Q: How does a helical binder grip a site made mostly of loops, where exposed backbone needs hydrogen-bond partners and greasy side chains lie among charged ones?

A: That is the problem posed by this surface of alkylmercury lyase from Microbacteriaceae. All structures and outcomes here come from computation, not from experiment.

Q: The target sequence is: MQIEVLHIDECPNLEDAMASLAEVLEELSLGHILITSTLIRSPAEAAKHRFAGSPTVLIEGLDAVPGTEPTSNLACRIYRDGQKIAGSPDKDSLRKAIQAHLRANNSE

The starting minibinder, 76 residues long, is: SPSEEERRREKLFKALKNILANLRSEEAKYTRSELERFKEEVEEIFEEVDFDEEQKAVVKELLSVIEEQMKRLDEQ

Co-folded model of the target and the binder:
């Protein structure tokens, strides 16, 4: 399972996204999974990486929190997680996305 | 906790300031759909988040810039 976080320079919400992912992985006994961070420096890089604003979390190349279209603009992203609005995805959304990929991998 | 909520609010505000700066960039190319989504998100944030008066002024400026850019697209 590949997990990648796409971000822009000096993203104020990168640390929270990384911390939430790490906590969810540990809770699921997946603490050995590497989280890769990728700095997006140009519109061309954004277009190549399915970037949808900083931070974007990709699980197996798919946006963990769908509903935001990819963009070439190097801007921060707003997340809505039911009761809270934030600059990074909440743990429940990340957990659901990771668990969905685990189920997909088990169905051959 | 109140300090955790305050920290989250400040990081959200920084994200909104980043979006404002990006909207003003001559290199930015936002679609009408993206601007409409931003408008809706920022309006909800303004209603739900207890920003201080200085922060509220910045958020109101952000809404104004979004609407201005939507008007420019409509005039093309």
């Amino acid at each position: 399972m590949q997990i990648e976080v796409l971000h822009i320079d000096e993203c104020p919400n990168l640390e929270d996204a990384m911390a939430s992912l790490a906590e969810v992985l540990e809770e699921l006994s997946l603490g050995h999974i590497l989280i890769t961070s990728t700095l997006i420096r140009s519109p061309a890089e954004a277009a190549k990486h399915r970037f949808a604003g900083s931070p974007t979390v990709l699980i197996e190349g798919l946006d963990a929190v769908p509903g935001t279209e990819p963009t070439s603009n190097l801007a921060c992203r707003i997340y809505r997680d039911g009761q809270k609005i934030a600059g990074s995805p909440d743990k429940d959304s990340l957990r659901k996305a990771i668990q969905a990929h685990l189920r997909a991998n088990n169905s051959e | 906790s109140p300090s955790e909520e305050e920290r989250r609010r400040e990081k959200l505000f920084k994200a909104l300031k980043n979006i404002l700066a990006n909207l003003r960039s001559e290199e930015a190319k936002y679609t009408r759909s993206e601007l409409e989504r931003f408008k809706e998100e920022v309006e909800e944030i303004f209603e739900e988040v207890d920003f201080d008066e200085e922060q509220k002024a910045v958020v109101k400026e952000l809404l104004s810039v979004i609407e201005e850019q939507m008007k420019r697209l409509d005039e093309q």

In the binder's loop, Lys29 hydrogen-bonds through its backbone to target Asn73. What is the impact of K29R?

A: Predicted binding strength is essentially unaffected. Arg29 keeps the same bond, probably because it does not depend on the side chain. The starting design remains the baseline.

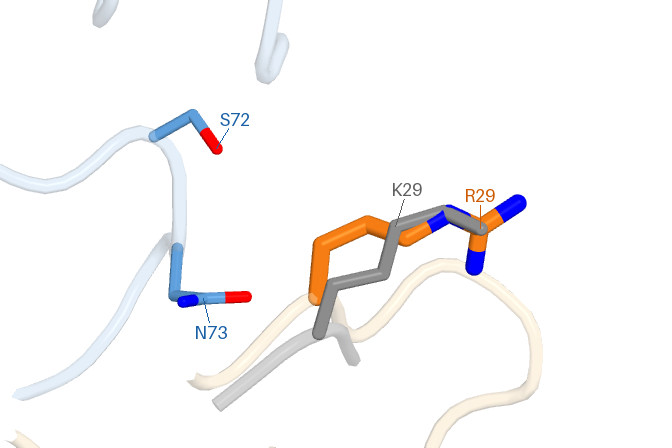
K29R beside target Ser72 and Asn73, with the old side chain gray, the new one orange and target residues blue. These views use one predicted model apiece and draw its polar contacts as dashes; only those that persist from model to model count as bonds in the text.

Q: Asn18, in the binder's first helix, rests against target Cys76 and hydrogen-bonds to its backbone. Is binding lower or higher after N18Q?

A: Lower, as modelled. The mutant cannot be placed reliably, so its contacts are unknown. An extra methylene may carry the amide past its partner.

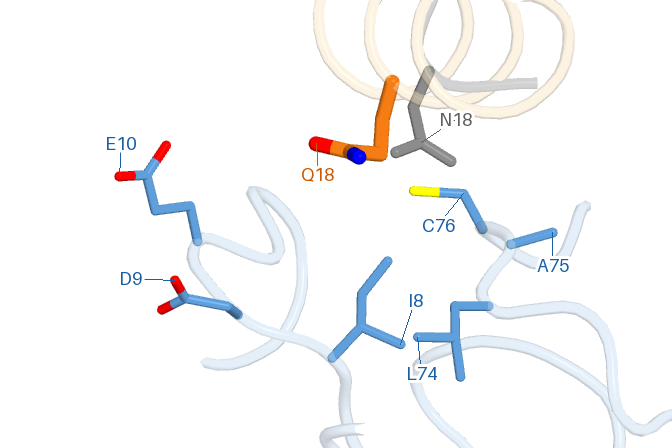
N18Q with target Ile8, Leu74, Ala75 and Cys76.

Q: Binder Lys11 forms a salt bridge with target Asp16, while Glu48, in the second helix, grazes target Ile85. Does K11R/E48Y lose or gain affinity?

A: Neither, by prediction. Arg11 preserves the salt bridge and Tyr48 only brushes target Gln83, so the chemistry seems little altered, although binder Glu41 now meets target Arg80.

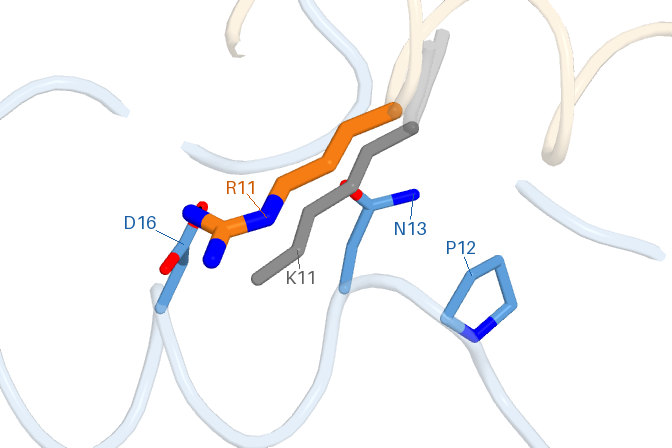
K11R with target Pro12, Asn13 and Asp16.

Q: Ala15, in the first helix, sits against target Cys76. Would A15S be a step backward?

A: No, a large predicted step forward, and it becomes the baseline. Ser15 keeps that contact and hydrogen-bonds to target Asn13, while binder Glu40 gains a salt bridge to target Arg80. The small hydroxyl likely satisfies a polar neighbour without crowding it.

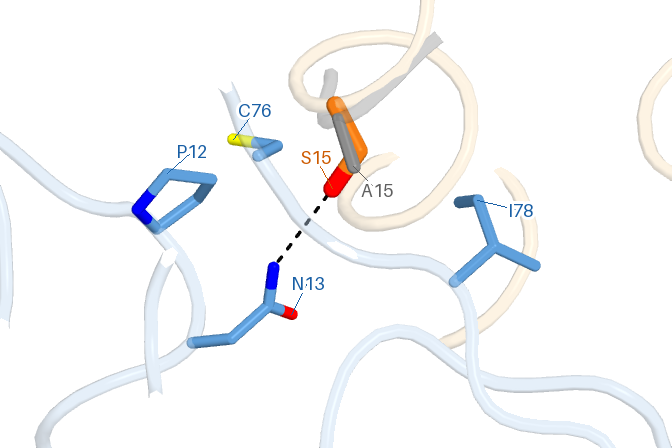
A15S with target Pro12, Asn13, Cys76 and Ile78.

Q: Binder Arg8 lies against the target's like-charged Lys84 and bonds to its Ile85 backbone; binder Lys29 has its backbone bond to target Asn73. Does R8N/K29R make a weaker binder?

A: Yes, weaker in the model. Arg29 keeps its bond, but Asn8 has no lasting contact, and the salt bridges from binder Glu5 and Glu40 to target Lys84 and Arg80 disappear. Neither mutation can be blamed alone.

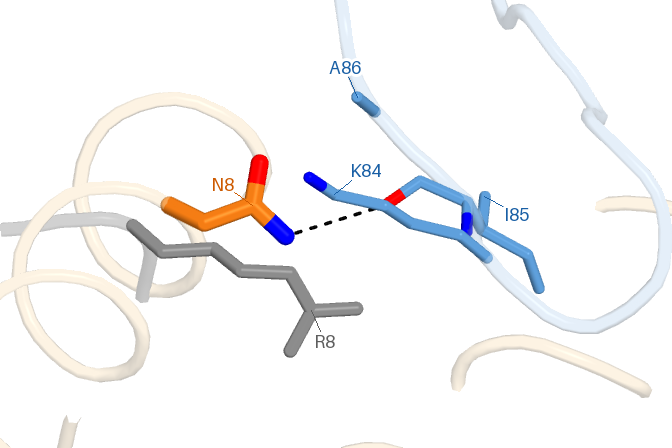
R8N with target Lys84, Ile85 and Ala86.

Q: Ile19, in the first helix, nestles against target Ile78. How does I19L affect binding?

A: Computed binding strength decreases sharply. Leu19 leaves that partner and merely skims target Ala75, and binder Glu40 loses its salt bridge. Both isomers are greasy, so the position of the branch probably matters.

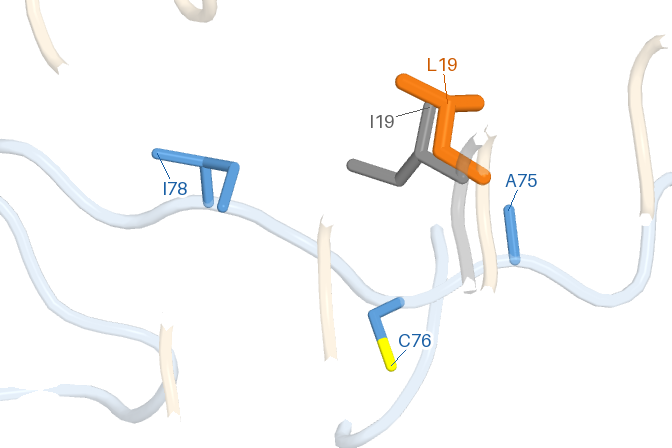
I19L with target Ala75, Cys76 and Ile78.

Q: Arg37, in the second helix, hardly reaches target Thr68. Is binding lower or higher with R37Y?

A: Much lower, by prediction. Tyr37 bonds to the backbone of target Ile78 and binder Glu41 pairs with target Arg80, while binder Arg8 parts from target Lys84. These contacts do not explain so large a loss.

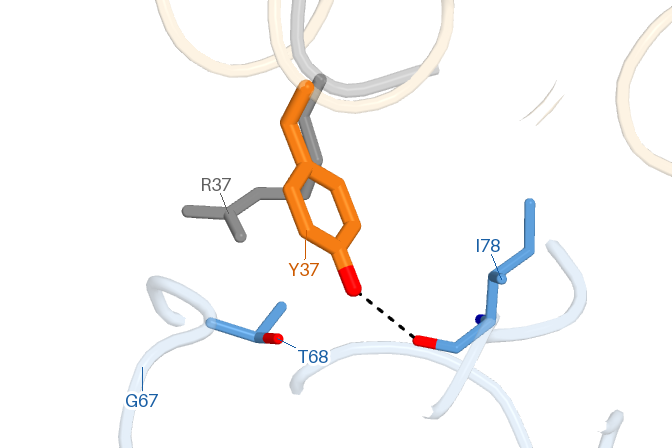
R37Y with target Gly67, Thr68 and Ile78.

Q: Lys11, in the first helix, pairs with target Asp16. Does the K11D mutant lose or gain affinity?

A: It is expected to lose a great deal. Asp11 touches target Pro12 but sets a negative charge beside target Asp16, likely turning attraction into repulsion. The salt bridges of binder Glu5 and Glu40 also go.

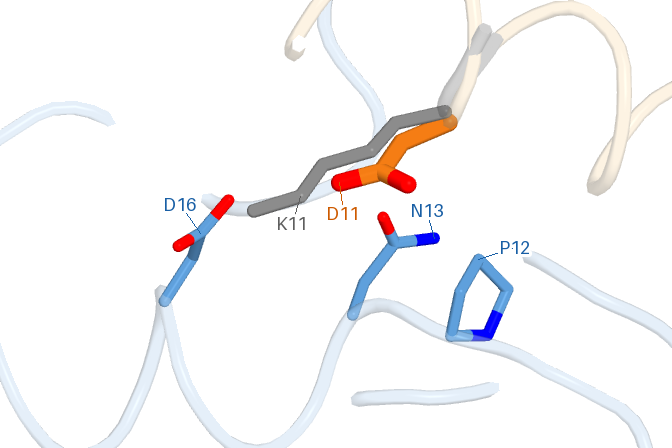
K11D with target Pro12, Asn13 and Asp16.

Q: Early in the first helix, Glu5 pairs with target Lys84, and Arg8 contacts target Lys84 and Ile85. Would E5L/R8K be a step backward?

A: No, the prediction is more like standing still. Neither new residue holds a steady contact, and binder Glu40 loses its salt bridge, which suggests these interactions are dispensable.

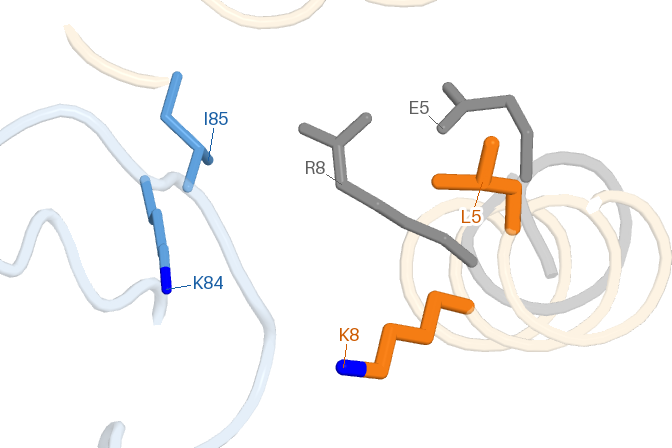
E5L/R8K with target Lys84 and Ile85.

Q: Back in the loop, Lys29 has its backbone bond to target Asn73. Does K29T weaken the binder?

A: No, it is predicted to bind more strongly, and K29T joins A15S in the baseline. Thr29 keeps the backbone bond and adds a hydrogen bond to target Ser72. A short polar side chain may suit this close approach between loops.

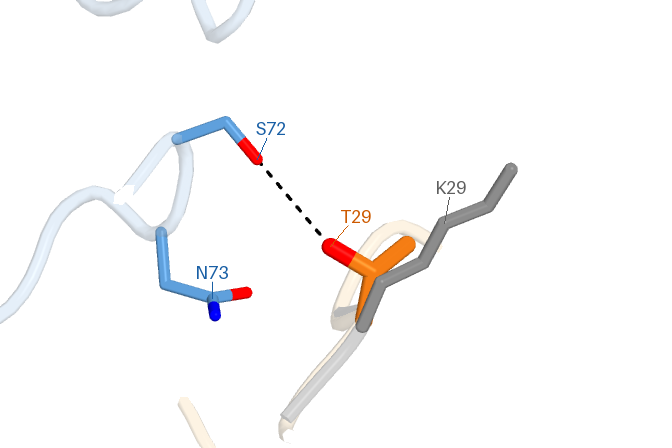
K29T with target Ser72 and Asn73.

Q: In the second helix, Phe38 grazes target Cys76 and Glu40 pairs with target Arg80. What does F38R/E40D do?

A: Modelled binding strength increases, and both mutations are carried forward. Arg38 hydrogen-bonds to the backbone of target Cys76, while Asp40 replaces the salt bridge with a bond from its own backbone to target Arg80. Satisfying backbone groups may help, but the credit cannot be divided.

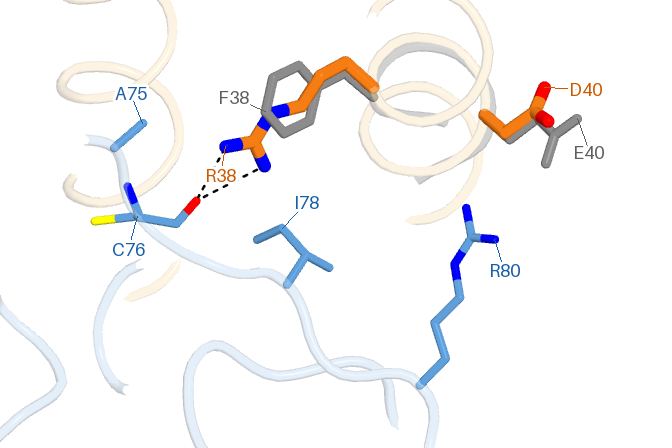
F38R/E40D with target Ala75, Cys76, Ile78 and Arg80.

Q: Binder Arg8 still lies against target Lys84 and bonds to the target's Ile85 backbone. Is binding lower or higher after R8N alone?

A: Neither; the prediction is essentially the same. Asn8 keeps the backbone bond here, though binder Glu5 loses its salt bridge. Arginine seems unnecessary in this baseline.

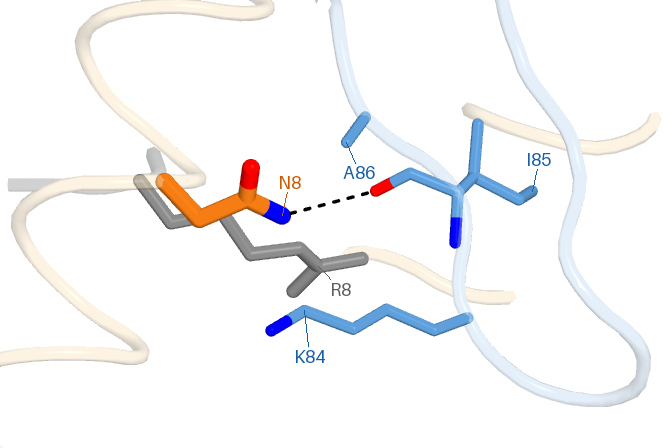
R8N with target Lys84, Ile85 and Ala86.

Q: Binder Ser15 bonds to target Asn13 and touches target Cys76. Does S15Y lose or gain affinity?

A: It loses heavily in the model. Tyr15 lies against target Cys76, Arg77 and Ile78, but the hydrogen bond is gone and binder Ile19 parts from target Ile78. The ring probably displaces useful packing.

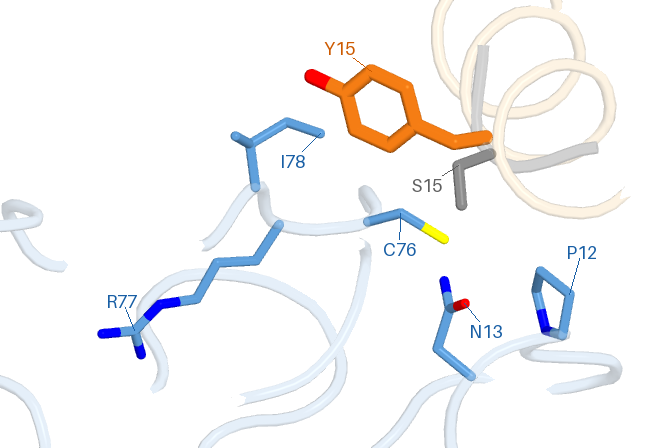
S15Y with target Asn13, Cys76, Arg77 and Ile78.

Q: In the second helix, Glu41 touches target Ile78 and Arg80, while Glu44 pairs with that arginine and touches target Ile85. Would E41K/E44K be a setback?

A: Yes, predicted binding worsens greatly. No dependable structure emerges. Repulsion between the lysines and target Arg80 is plausible, but their separate effects are unknown.

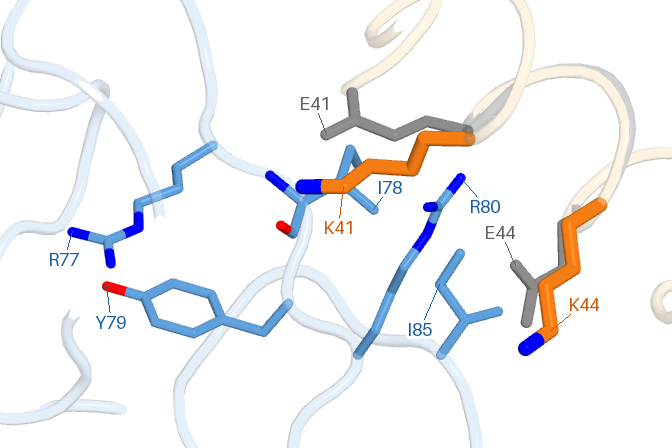
E41K/E44K laid onto the earlier design's pose, with target Ile78, Arg80 and Ile85.

Q: Given the same contacts of binder Glu41 with target Ile78 and Arg80, does E41D make a weaker binder?

A: No, computed binding is about unchanged. Asp41 still touches the isoleucine and forms a salt bridge with the arginine, so a shorter acid apparently serves as well. The baseline keeps Glu41.

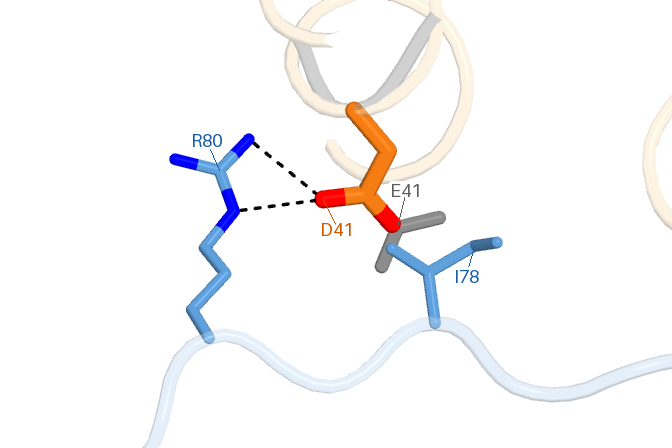
E41D with target Ile78 and Arg80.

Q: Binder Asn18 now rests on target Ala75 and Cys76, bonding to the latter's backbone. What is the impact of N18M?

A: Predicted binding strength decreases. Met18 spreads across target Ile8, Glu10, Cys11, Pro12 and Cys76, but the hydrogen bond is lost and binder Ile19 leaves target Ile78. Broader contact apparently fails to compensate.

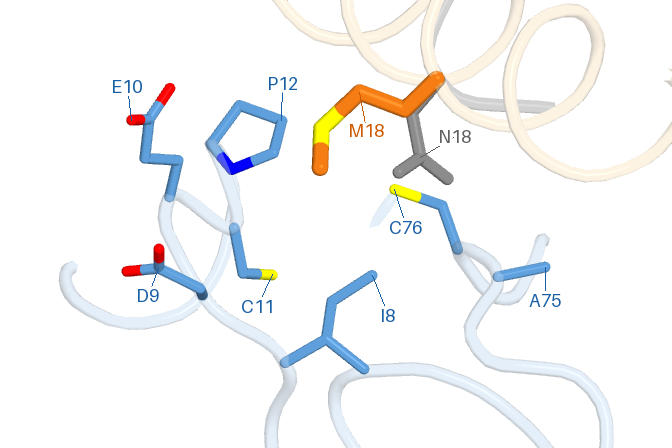
N18M with target Ile8, Glu10, Cys11, Pro12 and Cys76.

Q: Leu12, in the first helix, touches target Ala86, and binder Arg38 bonds to the target's Cys76 backbone. Is binding lower or higher after L12A/R38Y?

A: Far lower, as computed. Tyr38 keeps the bond and touches target Ile78, but Ala12 makes no stable contact, and binder Glu5 and Arg8 loosen their hold on target Lys84. Lost leucine packing or the added ring could be responsible.

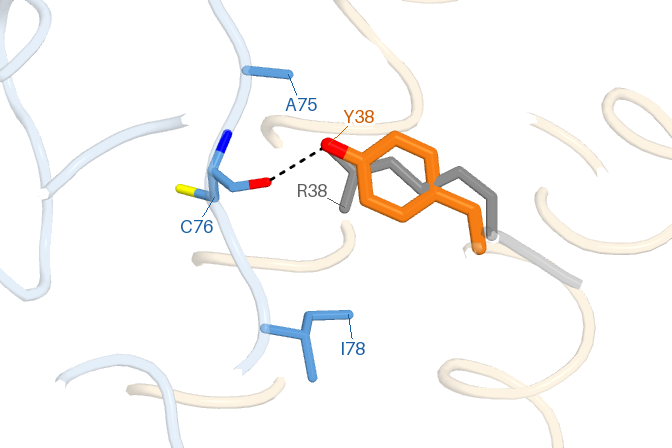
R38Y with target Ala75, Cys76 and Ile78.

Q: Returning to binder Ser15, with its bond to target Asn13 and contact with target Cys76, does S15N lose or gain affinity?

A: It loses predicted affinity. Asn15 keeps both interactions, yet binder Ile19 again separates from target Ile78. Even modest extra bulk seems to disturb the neighbouring fit.

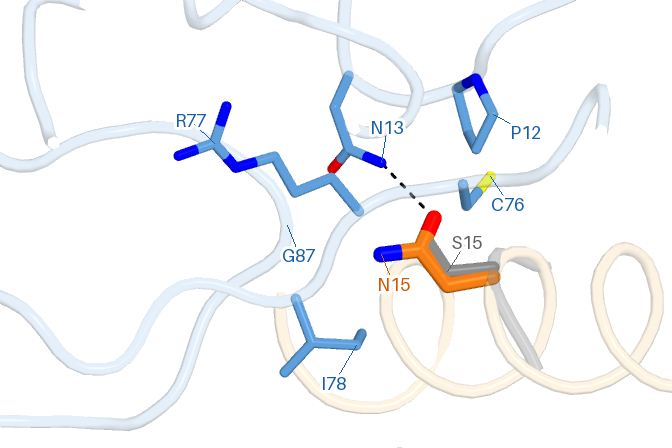
S15N with target Asn13, Cys76 and Ile78.

Q: Binder Asn18 touches target Ala75 and holds the target's Cys76 backbone. Would N18W be a step backward?

A: Yes, modelled binding worsens. Trp18 leans on target Ile8 and Cys76 without the backbone bond. As with methionine, added surface seems a poor substitute for a well-placed amide.

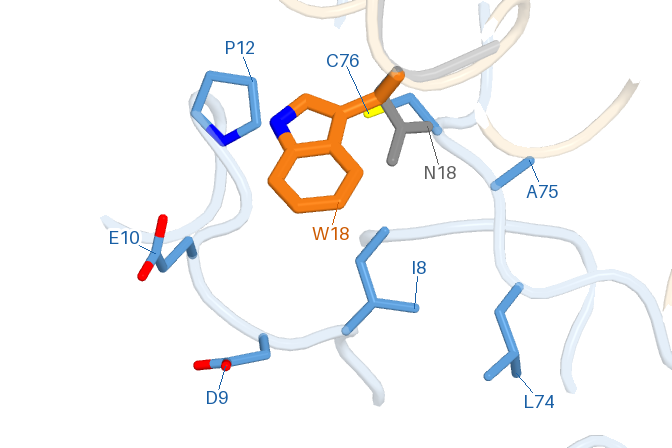
N18W with target Ile8, Ala75 and Cys76.

Q: Which design comes out best overall?

A: The one carrying A15S/K29T/F38R/E40D, predicted to bind far better than the start, with a confidently modelled interface. Its sequence is: SPSEEERRREKLFKSLKNILANLRSEEATYTRSELERRKDEVEEIFEEVDFDEEQKAVVKELLSVIEEQMKRLDEQ

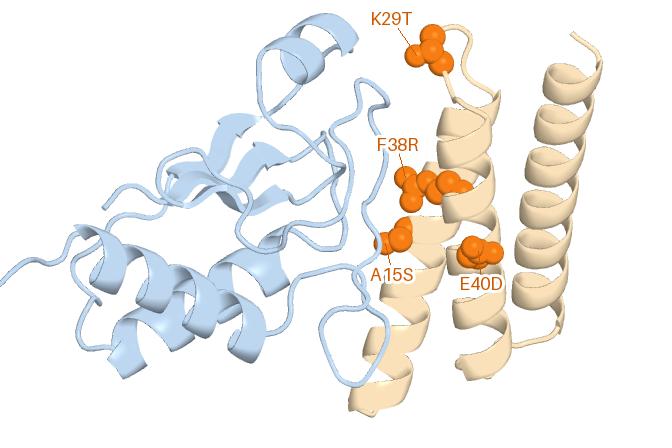
The final complex, with the target pale blue, the binder pale orange and the side chains of A15S/K29T/F38R/E40D as orange spheres.

Q: What does this target want from a binder?

A: The predictions favor closely fitted polar groups along the target loop around Cys76. Binder Asn18 and Arg38 bond to that residue's backbone, Asn22 to the backbone of target Leu74, and a small Ser15 reaches target Asn13. Threonine is favored at binder position 29, though its bond to target Ser72 does not persist in the final model.

Beside these, the models favor beta-branched Ile19 against target Ile78, with binder Leu12 and Ile45 providing further greasy contact. They also favor complementary charges: lysine or arginine at binder position 11 facing target Asp16, and acids at 41 and 44 near target Arg80. Binder positions 5, 8 and 48 appear more forgiving.

The predictions argue against reversing those charges, going larger than serine at 15 or asparagine at 18, shifting the branch at 19, or placing tyrosine at 37. At this site, they reward precise fit more than a wider area of contact.